# Interface changes in a nanobody against SdhE

The target was the FAD assembly factor SdhE from Kangiellaceae.

Target sequence: MTEQELKKLQWASRRGMLELDVVLLPYLEQKGADFSSSELAQYQQFLEETDPDLYAWIMGFETPKDEYAELVGSIKQFVEQQIK

Starting nanobody sequence: QVQLVESGGGLVQAGDSLRLSCAASGRTEDISTMAWFRQAPGKEREFVAAIYWSGGDTYYADSVRGRFTISKDNAKNTVNLRMNSLKSEDTAIYYCAAIGLYYDEDSGKVLLKMYWGQGTQVTVSS

Folding the sequences together gives this model.
Amino acid sequence: MTEQELKKLQWASRRGMLELDVVLLPYLEQKGADFSSSELAQYQQFLEETDPDLYAWIMGFETPKDEYAELVGSIKQFVEQQIK
Amino acid sequence: QVQLVESGGGLVQAGDSLRLSCAASGRTEDISTMAWFRQAPGKEREFVAAIYWSGGDTYYADSVRGRFTISKDNAKNTVNLRMNSLKSEDTAIYYCAAIGLYYDEDSGKVLLKMYWGQGTQVTVSS
């Protein structure tokens, strides 16, 4: 991923819902450089979902859409390491 | 920094109703979400219901949707779980949880933190 692409992704990851910002921005900072092309496309598609859906999936209140199951699992694992 | 105290648990018959309450105290201004989880003997803790504090959006596990209702009282920093049509499968320890935003001075970052109550036993006899 180019530096320009990473900056665009970081901007798109800012949701205005603080609970999401404190999860997604550090997650992207830690994992984003290592995304494959398919992971990048999946993450970009994920960012088009609504903030309430993203929050519910990340916190485990609802099951994510099947296409996001692996991505949400990775984000949840990252969050569990932070919350402990 | 945040203390959670559950109340309202007990022994009831199948089909009965119970109302659980959870009062938050301490540094409550940063609470984002209040939730109930439960743990039955021999099972992992599972999500029951949650309420987003500022907007009031609610979330329910499929197993309780339509039977349980979560509500909040912002003035008292409390969350309630009204449990109707109780079944033996609902027997568990019910835990109140709070998800908060916490400024960590050592890292200089805002972090999520989860707080747990001690739990209250709900037993539903057939």
């Amino acid at each position: 991923m180019t530096e320009q692409e990473l900056k665009k992704l970081q901007w798109a990851s800012r949701r205005g819902m603080l609970e999401l910002d404190v999860v997604l921005l550090p997650y992207l900072e830690q994992k984003g450089a290592d995304f494959s092309s398919s992971e990048l496309a999946q993450y970009q598609q994920f960012l088009e979902e609504t903030d309430p859906d993203l929050y519910a999936w990340i916190m485990g209140f609802e099951t994510p859409k099947d296409e996001y199951a692996e991505l949400v699992g990775s984000i949840k694992q990252f969050v569990e390491q932070q919350i402990k | 920094q945040v203390q959670l105290v559950e109340s309202g648990g007990g022994l009831v018959q199948a089909g009965d109703s119970l109302r659980l309450s959870c009062a938050a105290s301490g540094r409550t201004e940063d609470i984002s979400t209040m939730a109930w989880f439960r743990q039955a003997p021999g099972k992992e803790r599972e999500f029951v219901a949650a309420i987003y504090w500022s907007g009031g959006d609610t979330y329910y596990a499929d197993s309780v949707r339509g039977r349980f209702t979560i509500s909040k009282d912002n003035a008292k920093n409390t969350v309630n779980l009204r449990m109707n049509s109780l079944k033996s499968e609902d027997t568990a320890i019910y835990y109140c949880a709070a998800i908060g935003l916490y400024y960590d001075e050592d890292s200089g970052k805002v972090l999520l933190k989860m707080y747990w109550g001690q739990g209250t036993q709900v037993t539903v006899s057939s």

All structures and binding effects described here were computed, and only experiments could confirm them.

## Round 1: A50->Y and V110->Y

The changes A50->Y in CDR2 and V110->Y in CDR3 gave a poorer predicted binder than the starting design. A50 had rested against target F61, and V110 against target V22. The variant could not be placed reliably, so crowding by the larger rings was only a possible explanation.

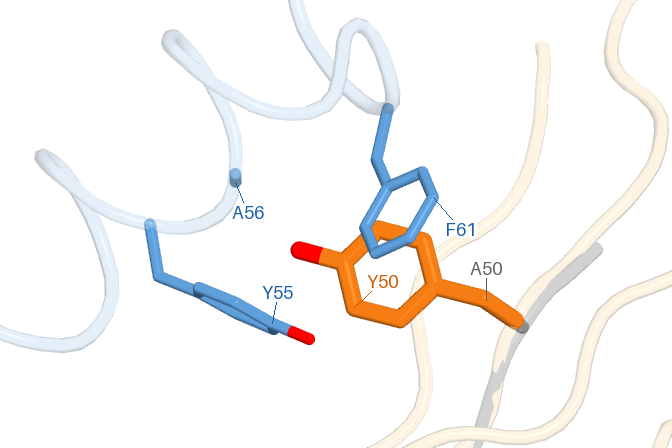
A50->Y, overlaid on the earlier pose near target Y55, A56 and F61, with the old side chain gray, the new one orange and target residues blue. In every panel, a dashed line is a polar contact in that particular model; the text follows the consensus of the predictions, so the two can differ.

## Round 2: S32->K and T33->Y

With S32->K and T33->Y in CDR1, the nanobody was predicted to bind far more weakly. S32 had hydrogen-bonded to target E19, and T33 to target Y55 while touching F61. No dependable pose emerged; these short polar residues may have occupied spaces unsuited to long replacements.

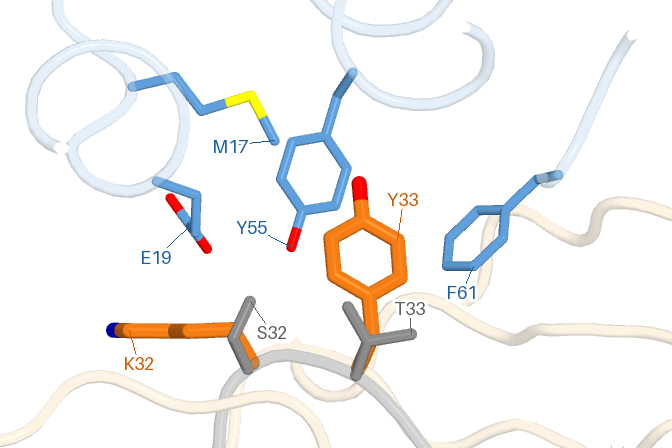
S32->K and T33->Y beside target M17, E19, Y55 and F61.

## Round 3: Y59->D and L112->R

Combining Y59->D in CDR2 with L112->R in CDR3 produced a much poorer predicted binder. Y59 had covered target A56, F61 and E62, while L112 met target V22, V23 and M59. Charges plausibly suited these largely nonpolar surfaces badly, although the variant's position was uncertain.

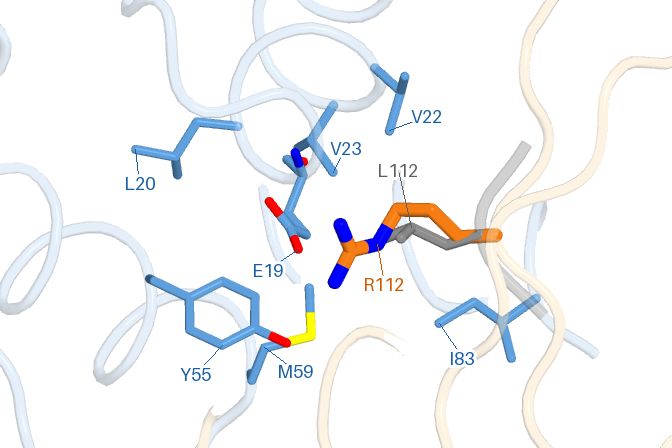
L112->R, overlaid on the earlier pose near target V22, V23 and M59.

## Round 4: Y52->R and L101->P

Y52->R in CDR2 and L101->P in CDR3 left predicted binding about the same. Arginine exchanged the hydrogen bond to target E19 for a salt bridge, kept M17 and reached Y55. Proline retained target L18 but lost E19. Gains and losses may have cancelled, and neither change was kept.

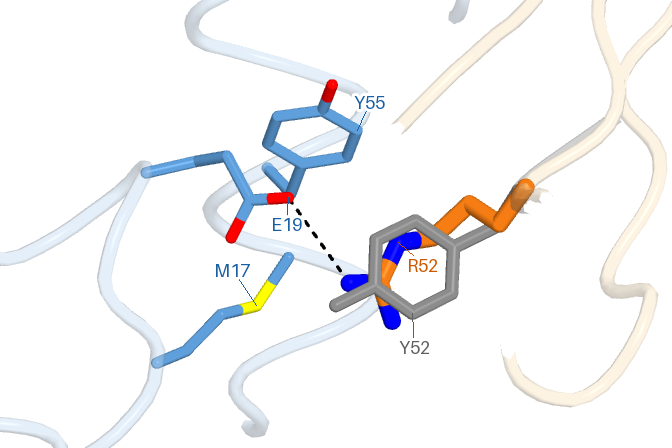
Y52->R with target M17, E19 and Y55.

## Round 5: E29->S and Y52->L

The variant carrying E29->S and Y52->L was expected to bind about as tightly as the start, which remained the incumbent. Position 29 in CDR1 made no persistent contact with either side chain. L52 gave up target E19 but lay against M17 and Y55, suggesting that nonpolar contact could replace the hydrogen bond in this setting.

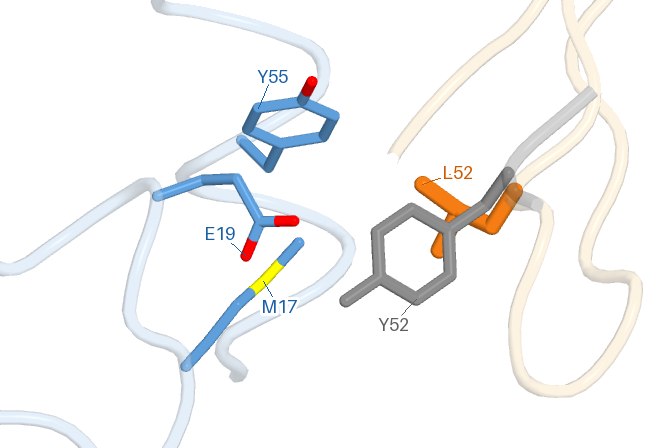
Y52->L with target M17, E19 and Y55.

## Round 6: D57->Y and L111->F

D57->Y in CDR2 and L111->F in CDR3 yielded a better predicted binder, which became the incumbent. Where aspartate had grazed target P52, tyrosine settled against it, a favorable pairing of aromatic and proline rings. F111 only brushed target Q82, as leucine had, along with V22. Binder Y59 also gained target Y55, while binder L101 lost target E19. The P52 contact offered a plausible explanation, but neither change was tested alone.

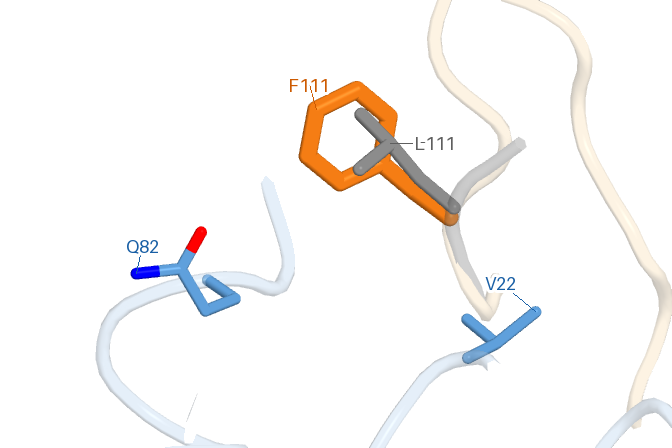
L111->F near target V22 and Q82.

## Round 7: S32->N and A50->N

After S32->N and A50->N, binding was predicted to be far weaker than the incumbent's. Serine had hydrogen-bonded to target E19, and alanine had touched target F61. No reliable complex was obtained, but the result again suggested little tolerance for larger residues at one or both sites.

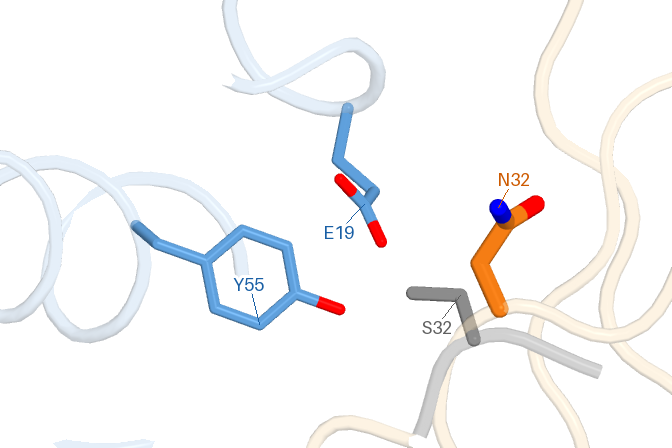
S32->N beside target E19 and Y55.

## Round 8: K109->R and L112->N

The CDR3 changes K109->R and L112->N were predicted to make the nanobody bind more tightly, and both were carried forward. R109 formed a salt bridge with target E80, where lysine had lacked a stable partner. Position 112 left target E19, V23 and M59, instead hydrogen-bonding to Q81 and pairing its backbone with those of E80 and Q82.

The pose shifted: binder S32 switched its hydrogen bond from target E19 to Y55, and binder Y52 and Y57 gained target Y55 and M17, respectively. The strand pairing and salt bridge probably outweighed the nonpolar contacts surrendered.

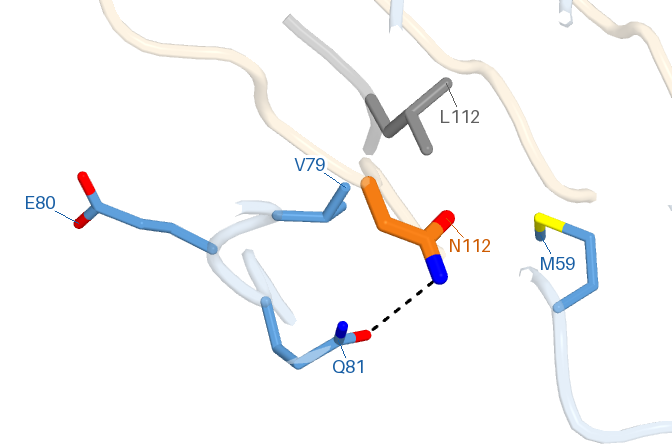
L112->N near target M59, V79, E80 and Q81, with the old binder overlaid on the new pose.

## Round 9: Y57->V and N112->Y

A weaker binder was expected from Y57->V with N112->Y. Valine kept target P52 but lost M17. Y112 preserved asparagine's hydrogen bonds and added contact with target V79, yet binder M114 lost its backbone bonds to target Q82 and K84. Either the shortened strand pairing or the reduced reach at position 57 could have been responsible.

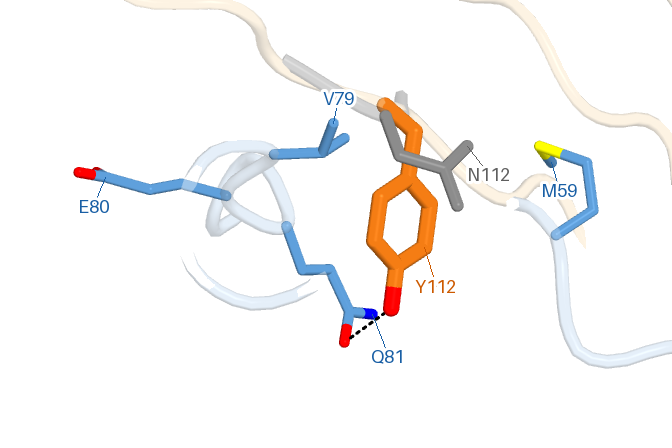
N112->Y near target M59, V79, E80 and Q81.

## Round 10: Y52->I and Y103->F

Y52->I and Y103->F made a poorer predicted binder. In CDR3, F103 still lay against target P26. I52 kept target M17 and Y55 but could not hydrogen-bond to E19, and binder S32 and Y57 lost their respective links to target Y55 and M17. The visible losses thus clustered around position 52.

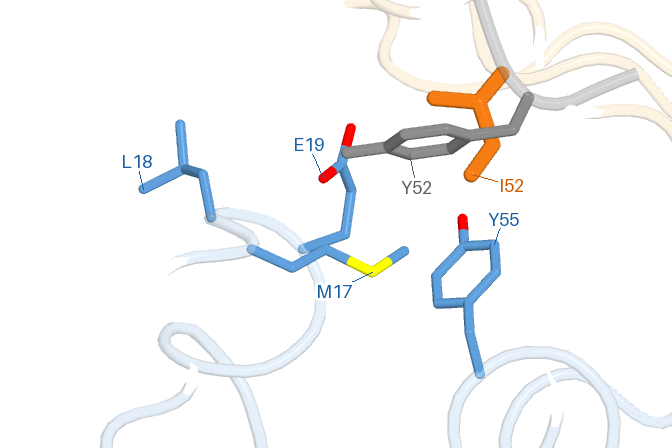
Y52->I among target M17, L18, E19 and Y55.

## Round 11: Y52->R and R109->Q

With Y52->R and R109->Q, the design was predicted to bind much more weakly. R52 formed a salt bridge with target E19 but lost M17, while Q109 forfeited the bridge to target E80 and merely skimmed Q82. Binder K113 also lost target K84. The earlier tolerance of R52 cast suspicion on Q109, though that comparison involved a different pose and companion change.

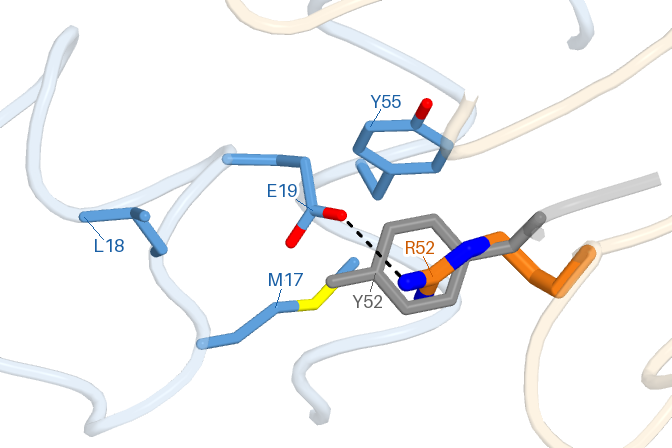
Y52->R among target M17, L18, E19 and Y55.

## Round 12: I99->F and M114->H

Introducing I99->F and M114->H into CDR3 gave a design expected to be a stronger binder, and it replaced the incumbent. F99 met the same target residues as isoleucine, M59 and F61, with a broader aromatic face. H114 kept the backbone bonds to target Q82 and K84, adding a hydrogen bond to Q81 and contact with I83. Either gain might have outweighed the losses, which included the bond from binder S32 to target Y55.

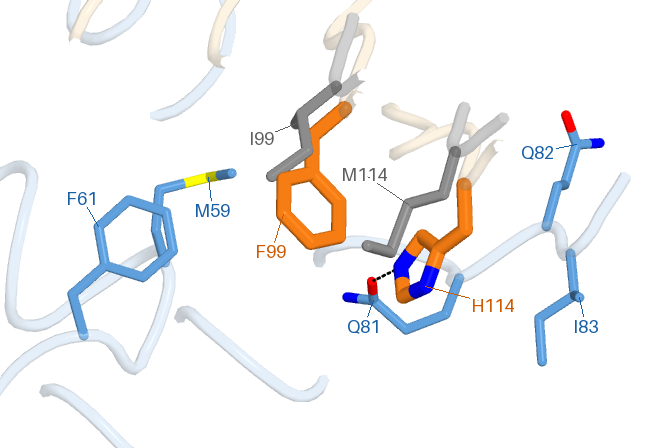
I99->F and M114->H with target M59, F61, Q81, Q82 and I83.

## Round 13: Y57->L and Y102->D

Y57->L and Y102->D resulted in a far poorer predicted binder. Leucine maintained contact with target P52, while aspartate in CDR3 lost tyrosine's glancing contacts with target V22 and Q82. The pose moved, separating binder L101 from target V23 and M59, and binder Y59 from target P52. This rearrangement may have mattered more than the small local losses.

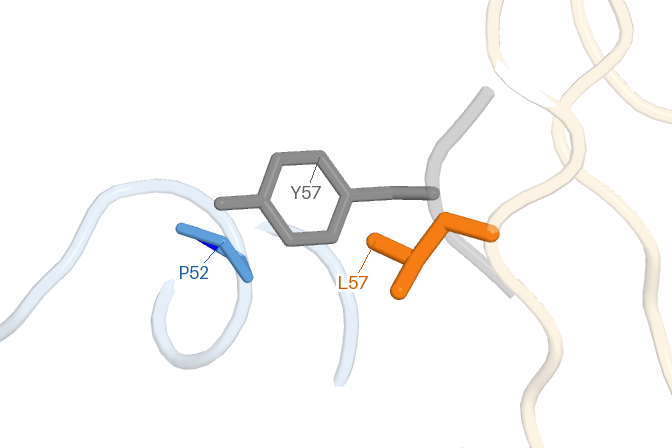
Y57->L beside target P52.

## Round 14: Y52->F and G108->V

The pair Y52->F and G108->V was expected to give a much weaker binder. Lacking the hydroxyl, F52 lost target E19. V108 in CDR3 touched target Q30 but lacked glycine's backbone hydrogen bond to it. Binder T33 and A50 also left target F61, and new contacts, such as framework F37 with that ring, apparently did not compensate.

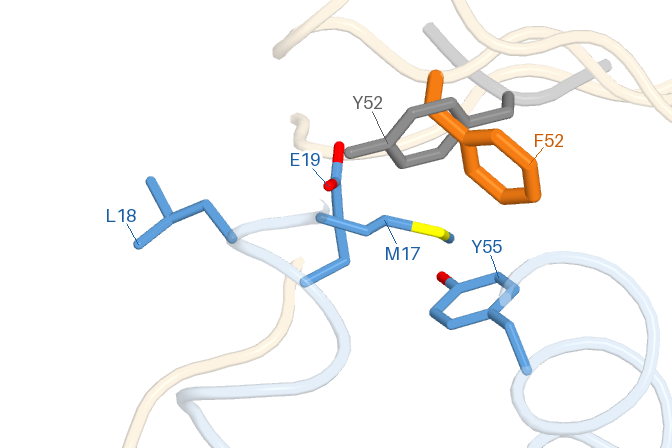
Y52->F among target M17, L18, E19 and Y55.

## Round 15: T33->E and Y115->F

Predicted binding weakened sharply with T33->E and Y115->F. T33 had engaged target Y55 and F61, and Y115 in CDR3 had lain along target K84. The variant's placement was unresolved, but a carboxylate beside aromatic rings seemed more disruptive than removing a hydroxyl.

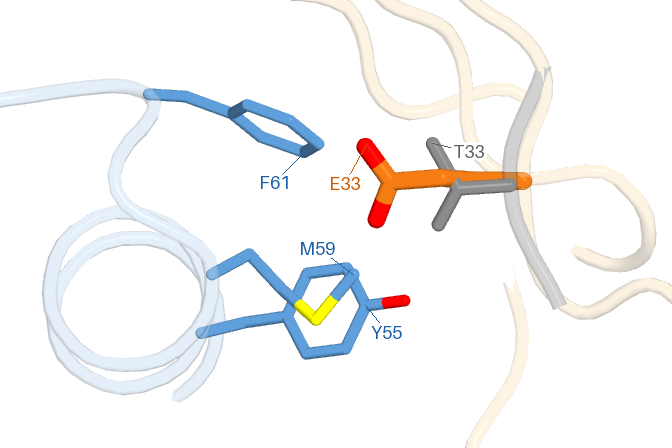
T33->E, overlaid on the earlier pose near target Y55, M59 and F61.

## Round 16: Y52->F and Y57->Q

Together, Y52->F and Y57->Q made a much poorer predicted binder. They removed the hydroxyl that bonded to target E19 and the ring that covered target P52. Without a trustworthy pose, their contributions remained unclear.

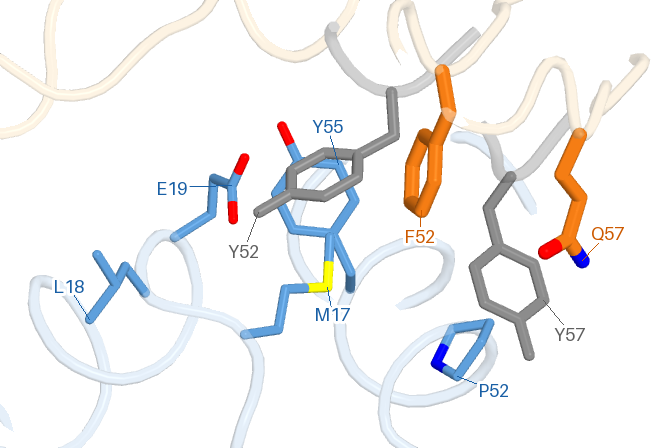
Y52->F and Y57->Q with target M17, E19, P52 and Y55.

## Round 17: A50->G and F99->R

The nanobody bearing A50->G and F99->R was predicted to bind far more weakly. Both original residues had touched target F61, and F99 also met target M59. No convincing arrangement was found; removing a methyl group and introducing a charge probably undermined this hydrophobic patch.

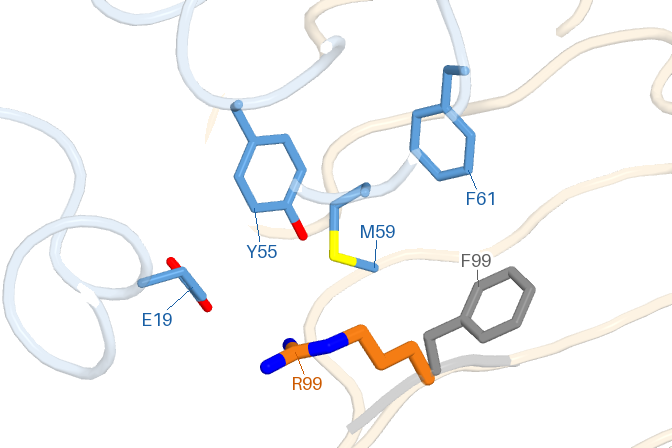
F99->R, overlaid on the earlier pose near target E19, Y55, M59 and F61.

## Round 18: T33->D and Y52->R

T33->D with Y52->R was expected to produce a far weaker binder. T33 had hydrogen-bonded to target Y55, and Y52 to target E19. The new contacts could not be established, but the result was consistent with position 33 disfavoring an acidic residue.

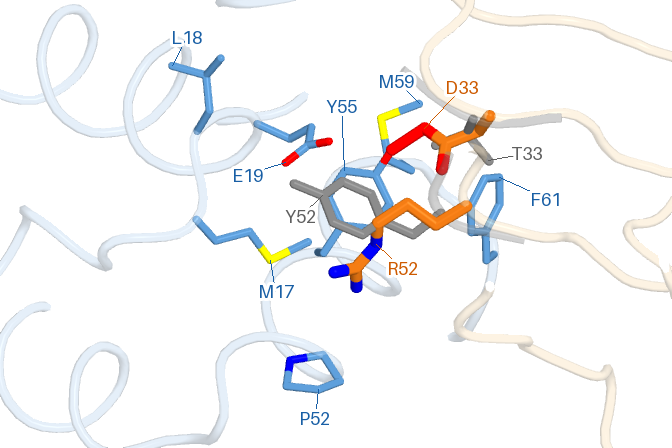
T33->D and Y52->R with target M17, E19, Y55 and F61.

## The resulting design

The best design was the incumbent from round 12, carrying D57->Y, I99->F, K109->R, L111->F, L112->N and M114->H. It was a far better predicted binder than the start, with a confidently modelled interface.

Final sequence: QVQLVESGGGLVQAGDSLRLSCAASGRTEDISTMAWFRQAPGKEREFVAAIYWSGGYTYYADSVRGRFTISKDNAKNTVNLRMNSLKSEDTAIYYCAAFGLYYDEDSGRVFNKHYWGQGTQVTVSS

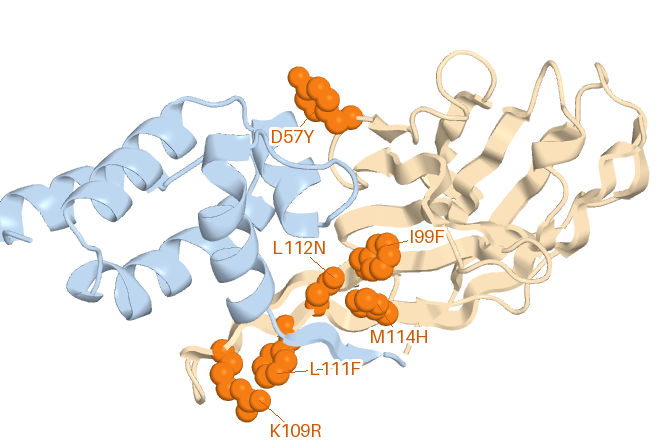
The final complex, with the target pale blue, the binder pale orange and side chains differing from the start as orange spheres.

## What the predictions favored

Around target Y55, M59 and F61, the predictions favored aromatic or nonpolar binder residues (F47, Y59, F99 and L101) alongside small ones (T33 and A50). Binder Y57 covered target P52, while binder S32 and Y52 met target E19. The Y52 hydrogen bond appeared dispensable early, but every later variant replacing that tyrosine fared worse.

The predictions also favored a CDR3 paired with the target's C-terminal strand, through backbone bonds from binder V110, N112 and H114 to target E80, Q82 and K84. Polar residues at 112 and 114 bonded to target Q81, arginine at 109 complemented target E80, and binder G108 held target Q30.

Changes to avoid appeared to be larger side chains at binder positions 32, 33 and 50, charges facing the hydrophobic patch, and anything shortening the strand pairing. Because changes always came in pairs, each single-position preference remained an inference.